# A helical minibinder against TusB

The binder covers a surface of TusB, a sulfurtransferase complex subunit from Methylomonas, where helices lie beside a set of strands and their adjoining loops. Much of this surface is nonpolar, with polar and acidic side chains among the hydrophobic ones.

Target sequence: MLHLLSQAPLQAELFERMAPGDEIVLLDATVCSALRGHRDNRLLQRALDRSCKLYAMRDMVAAHGLAADRLLPGIEAIDYAGLVELTVKHPAIHSWC

Starting binder, 83 residues: SRLARKMKGFQALVRERAKDPERAEVAFEAVAEFLEKPLRSGGSRESLKRLLRLFAKRWMTFESEEELERRVEEGVEEVLRAQ

This is the structural model for those sequences.
């Protein structure tokens, strides 16, 4: 399943619904949750440890003044083309507002 | 409201041309949320056209490249009118 996150702070019960092989895209304010040292890094790290793949939108990371090398290791910065490909890849898509 | 809901013509196109219209509509709404930010100078129209073209090519089927480009241009005009 593809999960699109746009509301911060991240909620732990949302991450309990994620399964191995799920992919997660951080949008809007949630890109800040990926900055190393952010309090929600623990939730993101647990998803990585469970074999989820995490992405942050490159343009939104830049819009918040963040350098891509300052994100939690294991999170990939993607552009719009990458987002479209993820929407094609997964049979189910959920937007968590 | 969300930009996707303001693009009624393009949403109708997604429903008509996608092999899996329900999934395609969900994907379009997600992608359109990325486009809700104000357009920036220097590349706003061309960036929008490139994004809509990429989405159309990945999710929809057209009878020709000419049809695809025409429909994408119509979608671009909808976004500009909605802003």
């Amino acid at each position: 399943m593809l999960h699109l996150l746009s509301q911060a702070p991240l909620q732990a019960e949302l991450f309990e619904r994620m399964a191995p092989g799920d992919e997660i895209v951080l949008l809007d304010a949630t890109v800040c949750s990926a900055l190393r040292g952010h309090r929600d890094n623990r939730l993101l790290q647990r998803a990585l440890d469970r074999s989820c793949k995490l992405y942050a939108m490159r343009d939104m990371v830049a819009a918040h003044g963040l350098a891509a090398d300052r994100l939690l290791p294991g999170i990939e910065a993607i552009d719009y083309a990458g987002l479209v490909e993820l929407t094609v890849k997964h049979p189910a898509i959920h937007s968590w507002c | 409201s969300r930009l996707a809901r303001k693009m009624k013509g393009f949403q109708a196109l997604v429903r008509e041309r996608a092999k899996d219209p329900e999934r395609a509509e969900v994907a379009f709404e997600a992608v359109a949320e990325f486009l809700e930010k104000p357009l920036r100078s220097g590349g706003s129209r061309e960036s929008l056209k490139r994004l809509l073209r990429l989405f159309a090519k990945r999710w929809m089927t057209f009878e020709s490249e000419e049809e695809l480009e025409r429909r994408v241009e119509e979608g671009v005009e909808e976004v500009l009118r909605a802003q």

All structures and effects on binding described here are predictions from a model, and none has been tested in an assay. Each variant is made from the reference, the best design so far, and is compared with it. Replacements are always in the binder, and target residues are marked as such.

## Helices 3 and 4 around target T87 and V88

R23->S changes an arginine in binder helix 3 that hydrogen bonds to the backbone of target V88 and H90. The variant ranks lower than the starting design, and the model cannot place it on the target with confidence. Serine is probably too short to reach the backbone groups that arginine engages.

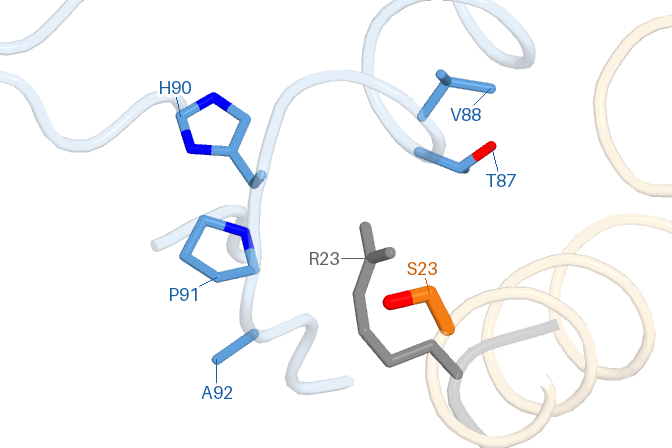
R23->S overlaid on the reference pose near target V88, H90 and P91, with the old side chain gray, the new one orange and target residues blue. Throughout, dashed lines are the polar contacts of just the one model drawn; only those that persist from model to model count as bonds in the text.

R15->F + W59->G pairs a helix 2 position that has no consistent target contact with a helix 4 tryptophan that hydrogen bonds to target T87 and rests against target T87 and V88. Predicted binding is weaker, and no reliable bound arrangement emerges. Losing the indole ring is the likelier cause, especially as glycine also tends to loosen helices, but the effect of R15->F cannot be separated out.

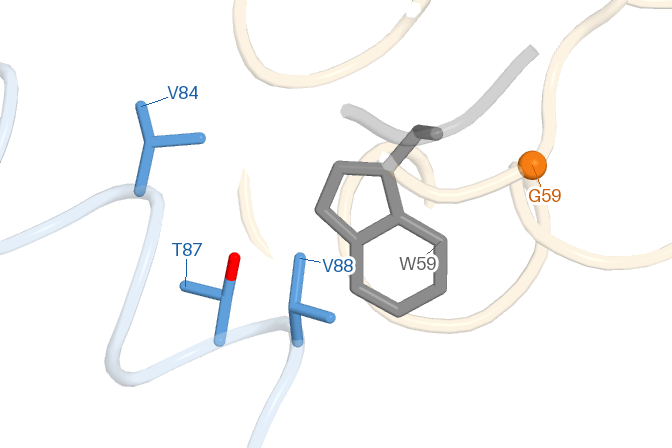
W59->G overlaid on the reference pose, with target V84, T87 and V88.

In V26->N + W59->F, the same tryptophan changes along with a valine that lies against target I93. The pair is computed to be unfavorable, and its placement is uncertain. Asparagine puts a polar amide at a hydrophobic contact, while phenylalanine stays aromatic but cannot donate the indole's hydrogen bond. Either change could be responsible.

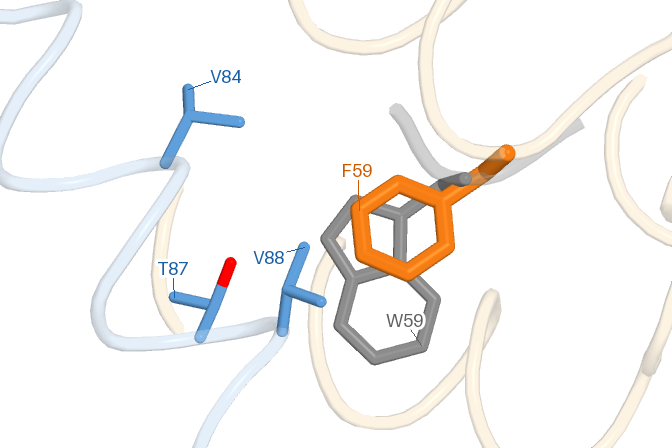
W59->F beside target V84, T87 and V88.

A27->K + R58->H replaces an alanine that sits against target T87 and an arginine that runs along target V84, E85 and V88, forming a salt bridge with that glutamate. The modelled interface deteriorates, leaving no trustworthy contacts to inspect. Lysine may be too large for the alanine's space, and the shorter, mostly neutral histidine is unlikely to keep the salt bridge.

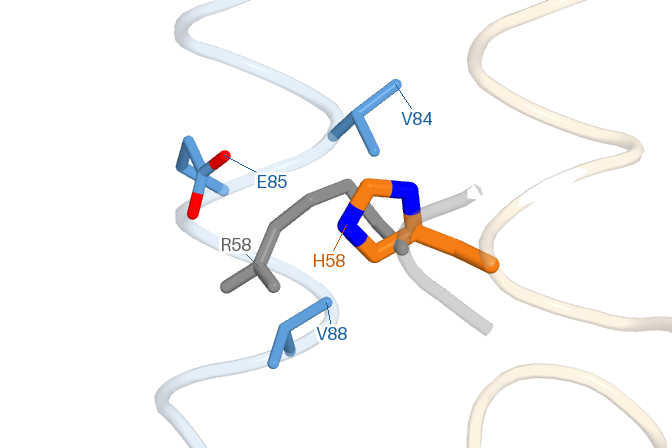
R58->H overlaid on the reference pose, with target V84, E85 and V88.

R23->E reverses the charge of the residue bonded to the backbone of target V88 and H90. It is predicted to destabilize the complex, and the binder's position is poorly defined. Backbone carbonyls need a hydrogen bond donor, which a charged glutamate side chain lacks, so the same interaction is probably lost as with serine.

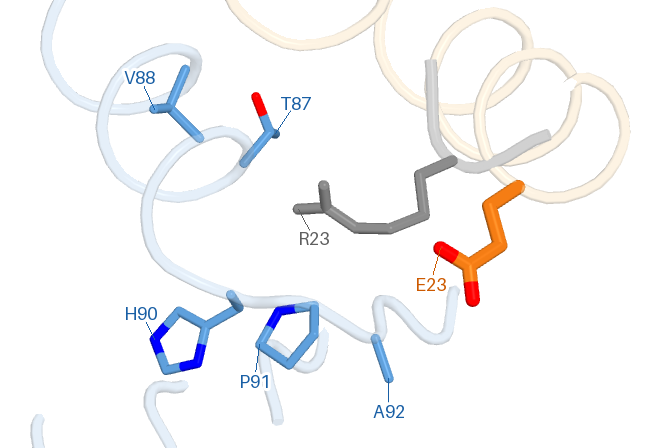
R23->E near target V88, H90 and P91.

R23->W + V26->F puts aromatic rings in place of that arginine and of the valine touching target I93. This variant ranks below the reference and has no dependable pose. Rigid rings may fit poorly here, and tryptophan is unlikely to reproduce the bonding geometry of arginine, although neither replacement is tested alone.

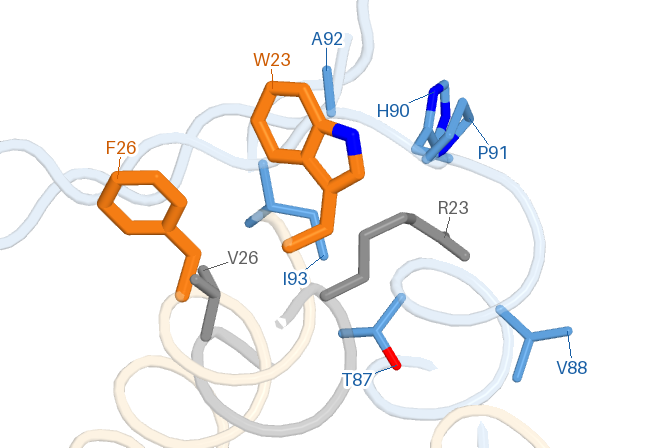
R23->W + V26->F with target V88, H90, P91 and I93.

R2->Q + A27->S alters a helix 1 residue with no lasting target contact and the alanine against target T87. Predicted binding weakens, with the bound geometry unresolved. Position 27 is the more plausible source, since a hydroxyl can be costly to bury in a snug contact, but a contribution from position 2 remains possible.

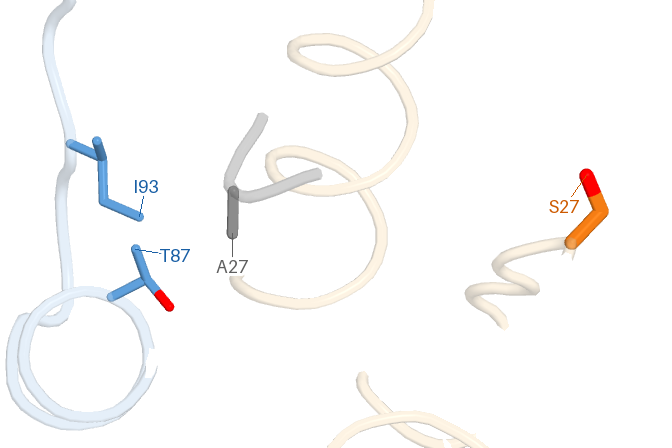
A27->S overlaid on the reference pose, with target T87 and I93.

R23->T sets a short, branched side chain where arginine reaches the backbone of target V88 and H90. The replacement is computed to be unfavorable, and the model again settles on no clear pose. Like serine, threonine presumably lacks the reach. The starting design is still the reference.

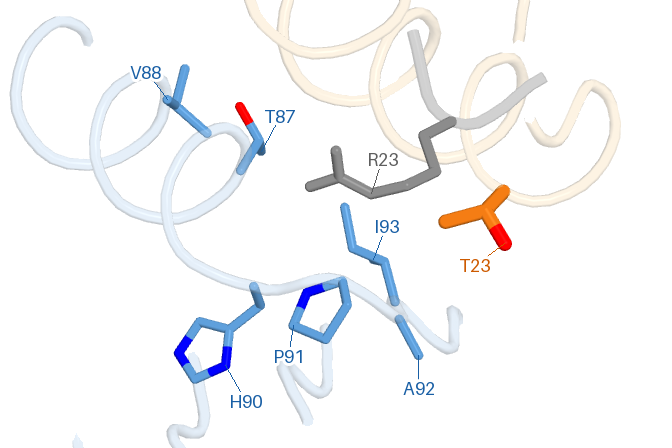
R23->T near target V88, H90, P91 and I93.

## Helix 3 across the target strands and neighboring residues

P38->I replaces a helix 3 proline that makes no steady contact with the target. The variant ranks far higher and becomes the reference, so I38 is carried forward. The isoleucine lies against target Y80. Elsewhere, binder A30 meets target I93, and binder K37 gains a hydrogen bond to target S6 and a contact with target L27, while binder R23 loses its bond to the target H90 backbone. The gain probably reflects both new hydrophobic packing and a more regular helix, since proline cannot donate a backbone hydrogen bond.

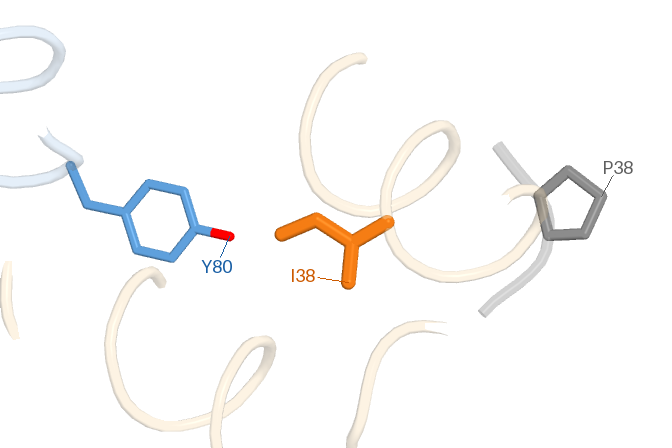
P38->I beside target Y80, with the earlier binder overlaid on the new pose.

R23->Y changes an arginine that now hydrogen bonds to the target V88 backbone and leans on target P91. Predicted binding is much weaker, and the variant cannot be placed reliably. Together with the other replacements at this position, this suggests that the site depends on arginine's combination of length, flexibility and hydrogen bond donors.

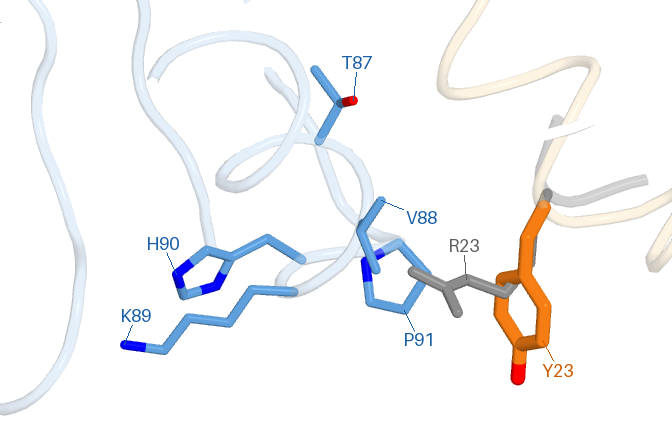
R23->Y with target T87, V88, K89, H90 and P91.

E33->V + K37->S removes two charged side chains from helix 3. The glutamate hydrogen bonds to target S95. The lysine hydrogen bonds to target S6, touches target L27, D28 and M60, and forms a salt bridge with that aspartate. The modelled interface improves greatly, and both replacements join the reference.

Binder V33 now rests on target L4, while binder S37 hydrogen bonds to target D28 and stays in touch with target M60. Binder R40 takes over the salt bridge to target D28, and binder S47 reaches target Y80, though binder F34 loses contact with target M57. A plausible reading is that smaller, uncharged residues are easier to bury against the nonpolar strands while the aspartate keeps its partners. How the gain divides between the replacements is unknown.

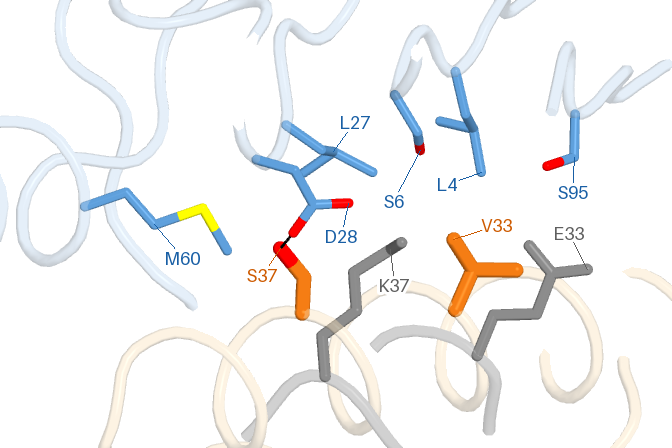
E33->V + K37->S with target L4, S6, L27, D28, M60 and S95.

## The strand face and the surroundings of target Y80

F34->V + S47->D changes a phenylalanine seated against target L4, L27 and L83, plus the serine beside target Y80. The ranking is essentially unchanged, and the reference is kept. Valine retains target L27 and L83 but not L4. Aspartate still touches target Y80 while bringing its negative charge near target D59. Both changes look costly, so the contacts do not explain the even result.

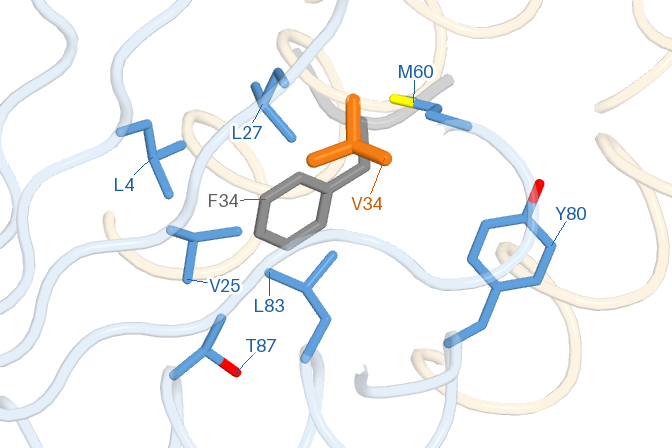
F34->V among target L4, V25, L27, M60, Y80, L83 and T87.

R50->E reverses the charge of a helix 4 residue that lies against target Y80. Predicted binding stays about the same, and the replacement is not carried forward. Glutamate keeps the tyrosine contact, and binder S41 takes the place of binder S37 against target M60. The contact at position 50 probably uses the side chain's carbon stem, with little dependence on charge.

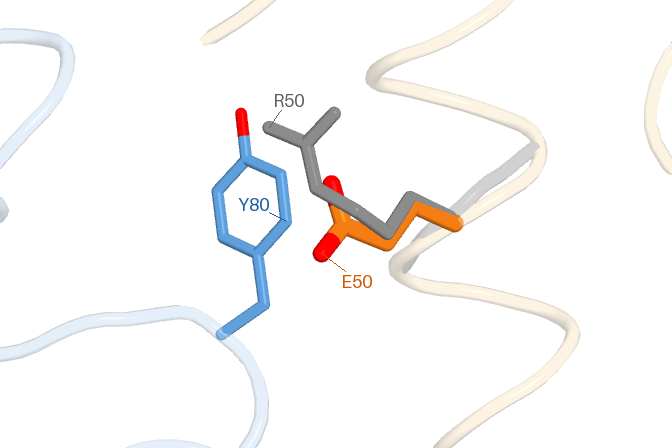
R50->E beside target Y80.

V33->L lengthens the side chain resting on target L4. The change is computed to be roughly neutral, so valine stays. Leucine only grazes target L4, L27 and S95, which suggests that it preserves the nonpolar character of the position without adding useful packing.

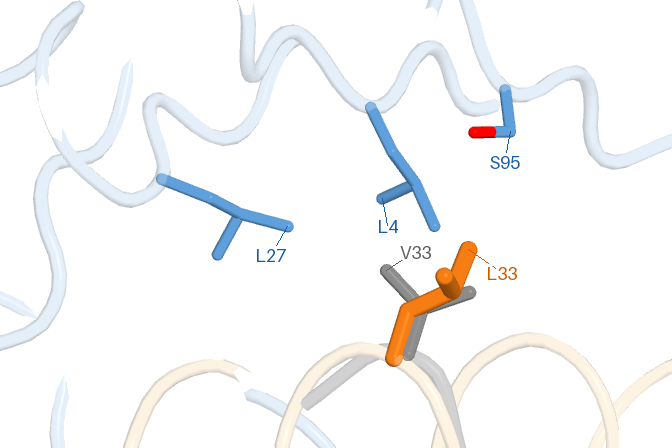
V33->L with target L4, L27 and S95.

## Along the target helix from Y80 to V88

A30->L + L51->F enlarges an alanine touching target I93 and a leucine touching target Y80. The variant ranks lower and is set aside. Both contacts persist, with binder L30 adding target T87 and binder F51 adding target V84. Binder F34 also reaches target T87, and binder F55 meets target V84. However, binder V26 leaves target I93, and binder R23 trades its bond to target V88 and its packing against target P91 for a bond to that proline's backbone. The added bulk may shift the binder enough to spoil existing interactions, even as it creates others.

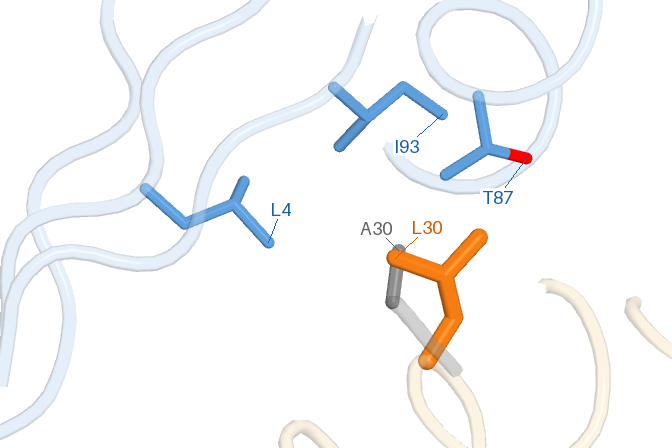
A30->L with target L4, T87 and I93.

A27->L + L54->M replaces the alanine against target T87 and a leucine covering target Y80 and A81. The pair is predicted to destabilize the complex severely. Methionine keeps the same partners, but the new leucine only brushes target T87 and I93. Binder R23 moves its backbone bonding from target V88 to target H90 and P91, binder R58 stops packing against target E85, and binder F34 gains target T87. Crowding at position 27 is a reasonable inference, consistent with the lysine and serine variants, though each includes a second replacement.

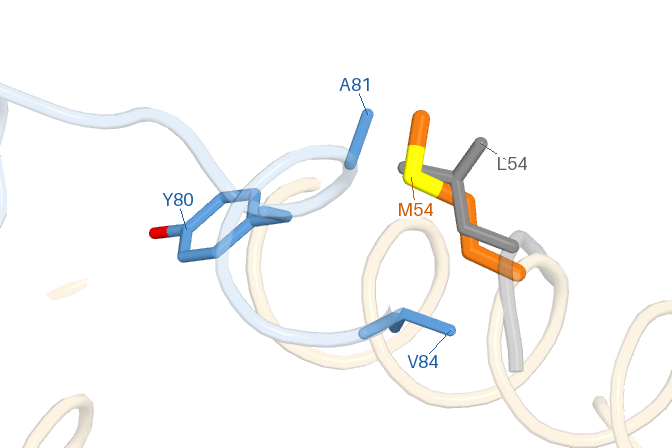
L54->M beside target Y80, A81 and V84.

F34->W enlarges the ring that contacts target L4, L27 and L83. The variant ranks about level with the reference, which stays in place. Tryptophan spreads over target L2, L4, M57, L83 and T87 but gives up target L27, and binder S37 loses target M60. These gains and losses may offset one another in a hydrophobic patch that seems to accept several sizes.

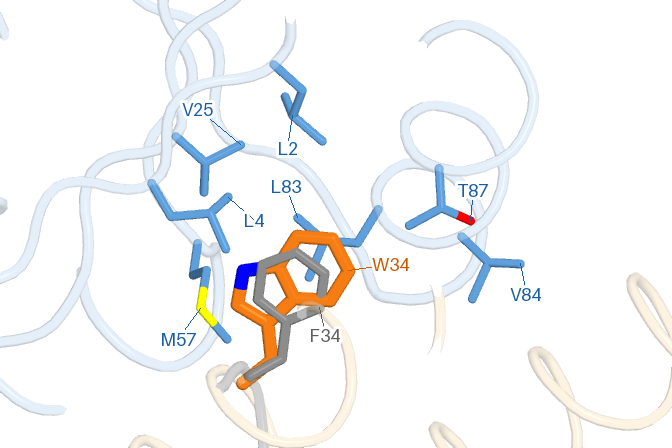
F34->W among target L2, L4, M57, L83 and T87.

R50->M + L54->V changes the arginine against target Y80 and the leucine against target Y80 and A81. Predicted binding hardly changes, and neither replacement is kept. Methionine maintains the tyrosine contact, while valine sits against target A81 and V84. This part of helix 4 appears to accept different side chains as long as they offer some nonpolar surface.

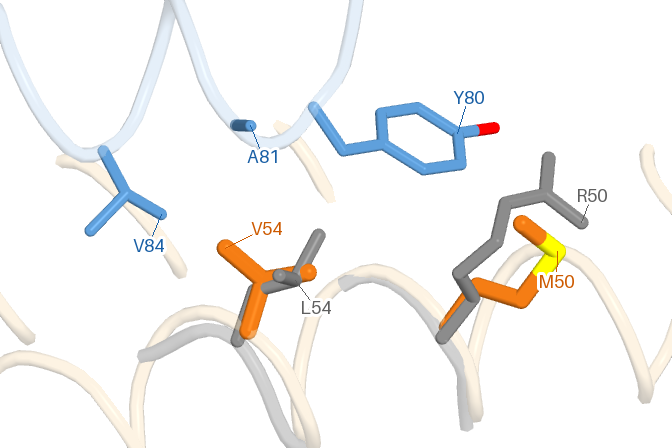
R50->M + L54->V with target Y80, A81 and V84.

## The whole interface

The best design overall carries E33->V + K37->S + P38->I. It ranks far higher than the starting design, and its interface is predicted with confidence.

Final sequence: SRLARKMKGFQALVRERAKDPERAEVAFEAVAVFLESILRSGGSRESLKRLLRLFAKRWMTFESEEELERRVEEGVEEVLRAQ

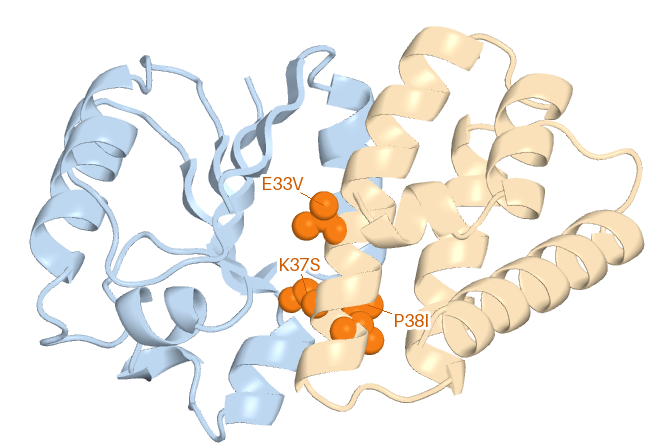
The final complex, with the target pale blue, the binder pale orange and the side chains that differ from the start shown as orange spheres.

The predictions favor a binder whose helix 3 presents a closely fitted, mostly nonpolar face. V26 and A30 cover target I93, A27 meets target T87, and a nonpolar residue at 33 faces target L4. Position 34 takes a hydrophobic side chain, with some latitude in size, and I38 lies against target M57 and Y80. Polar contacts flank this face, with R23 bonding to the target V88 backbone at one end, and a small S37 and a charged R40 engaging target D28 at the other.

On helix 4, the predictions favor nonpolar packing around target Y80 and A81, where positions 50 and 54 allow some variation. They also support keeping R58 for its salt bridge to target E85 and W59 for its contacts with target T87 and V88, although that evidence comes from paired replacements.

The changes to avoid, by these predictions, are replacing R23, putting proline at 38 and restoring the long, charged pair at 33 and 37. Paired variants also argue against polar or bulky residues at 26 and 27, and against enlarging 30 and 51 together.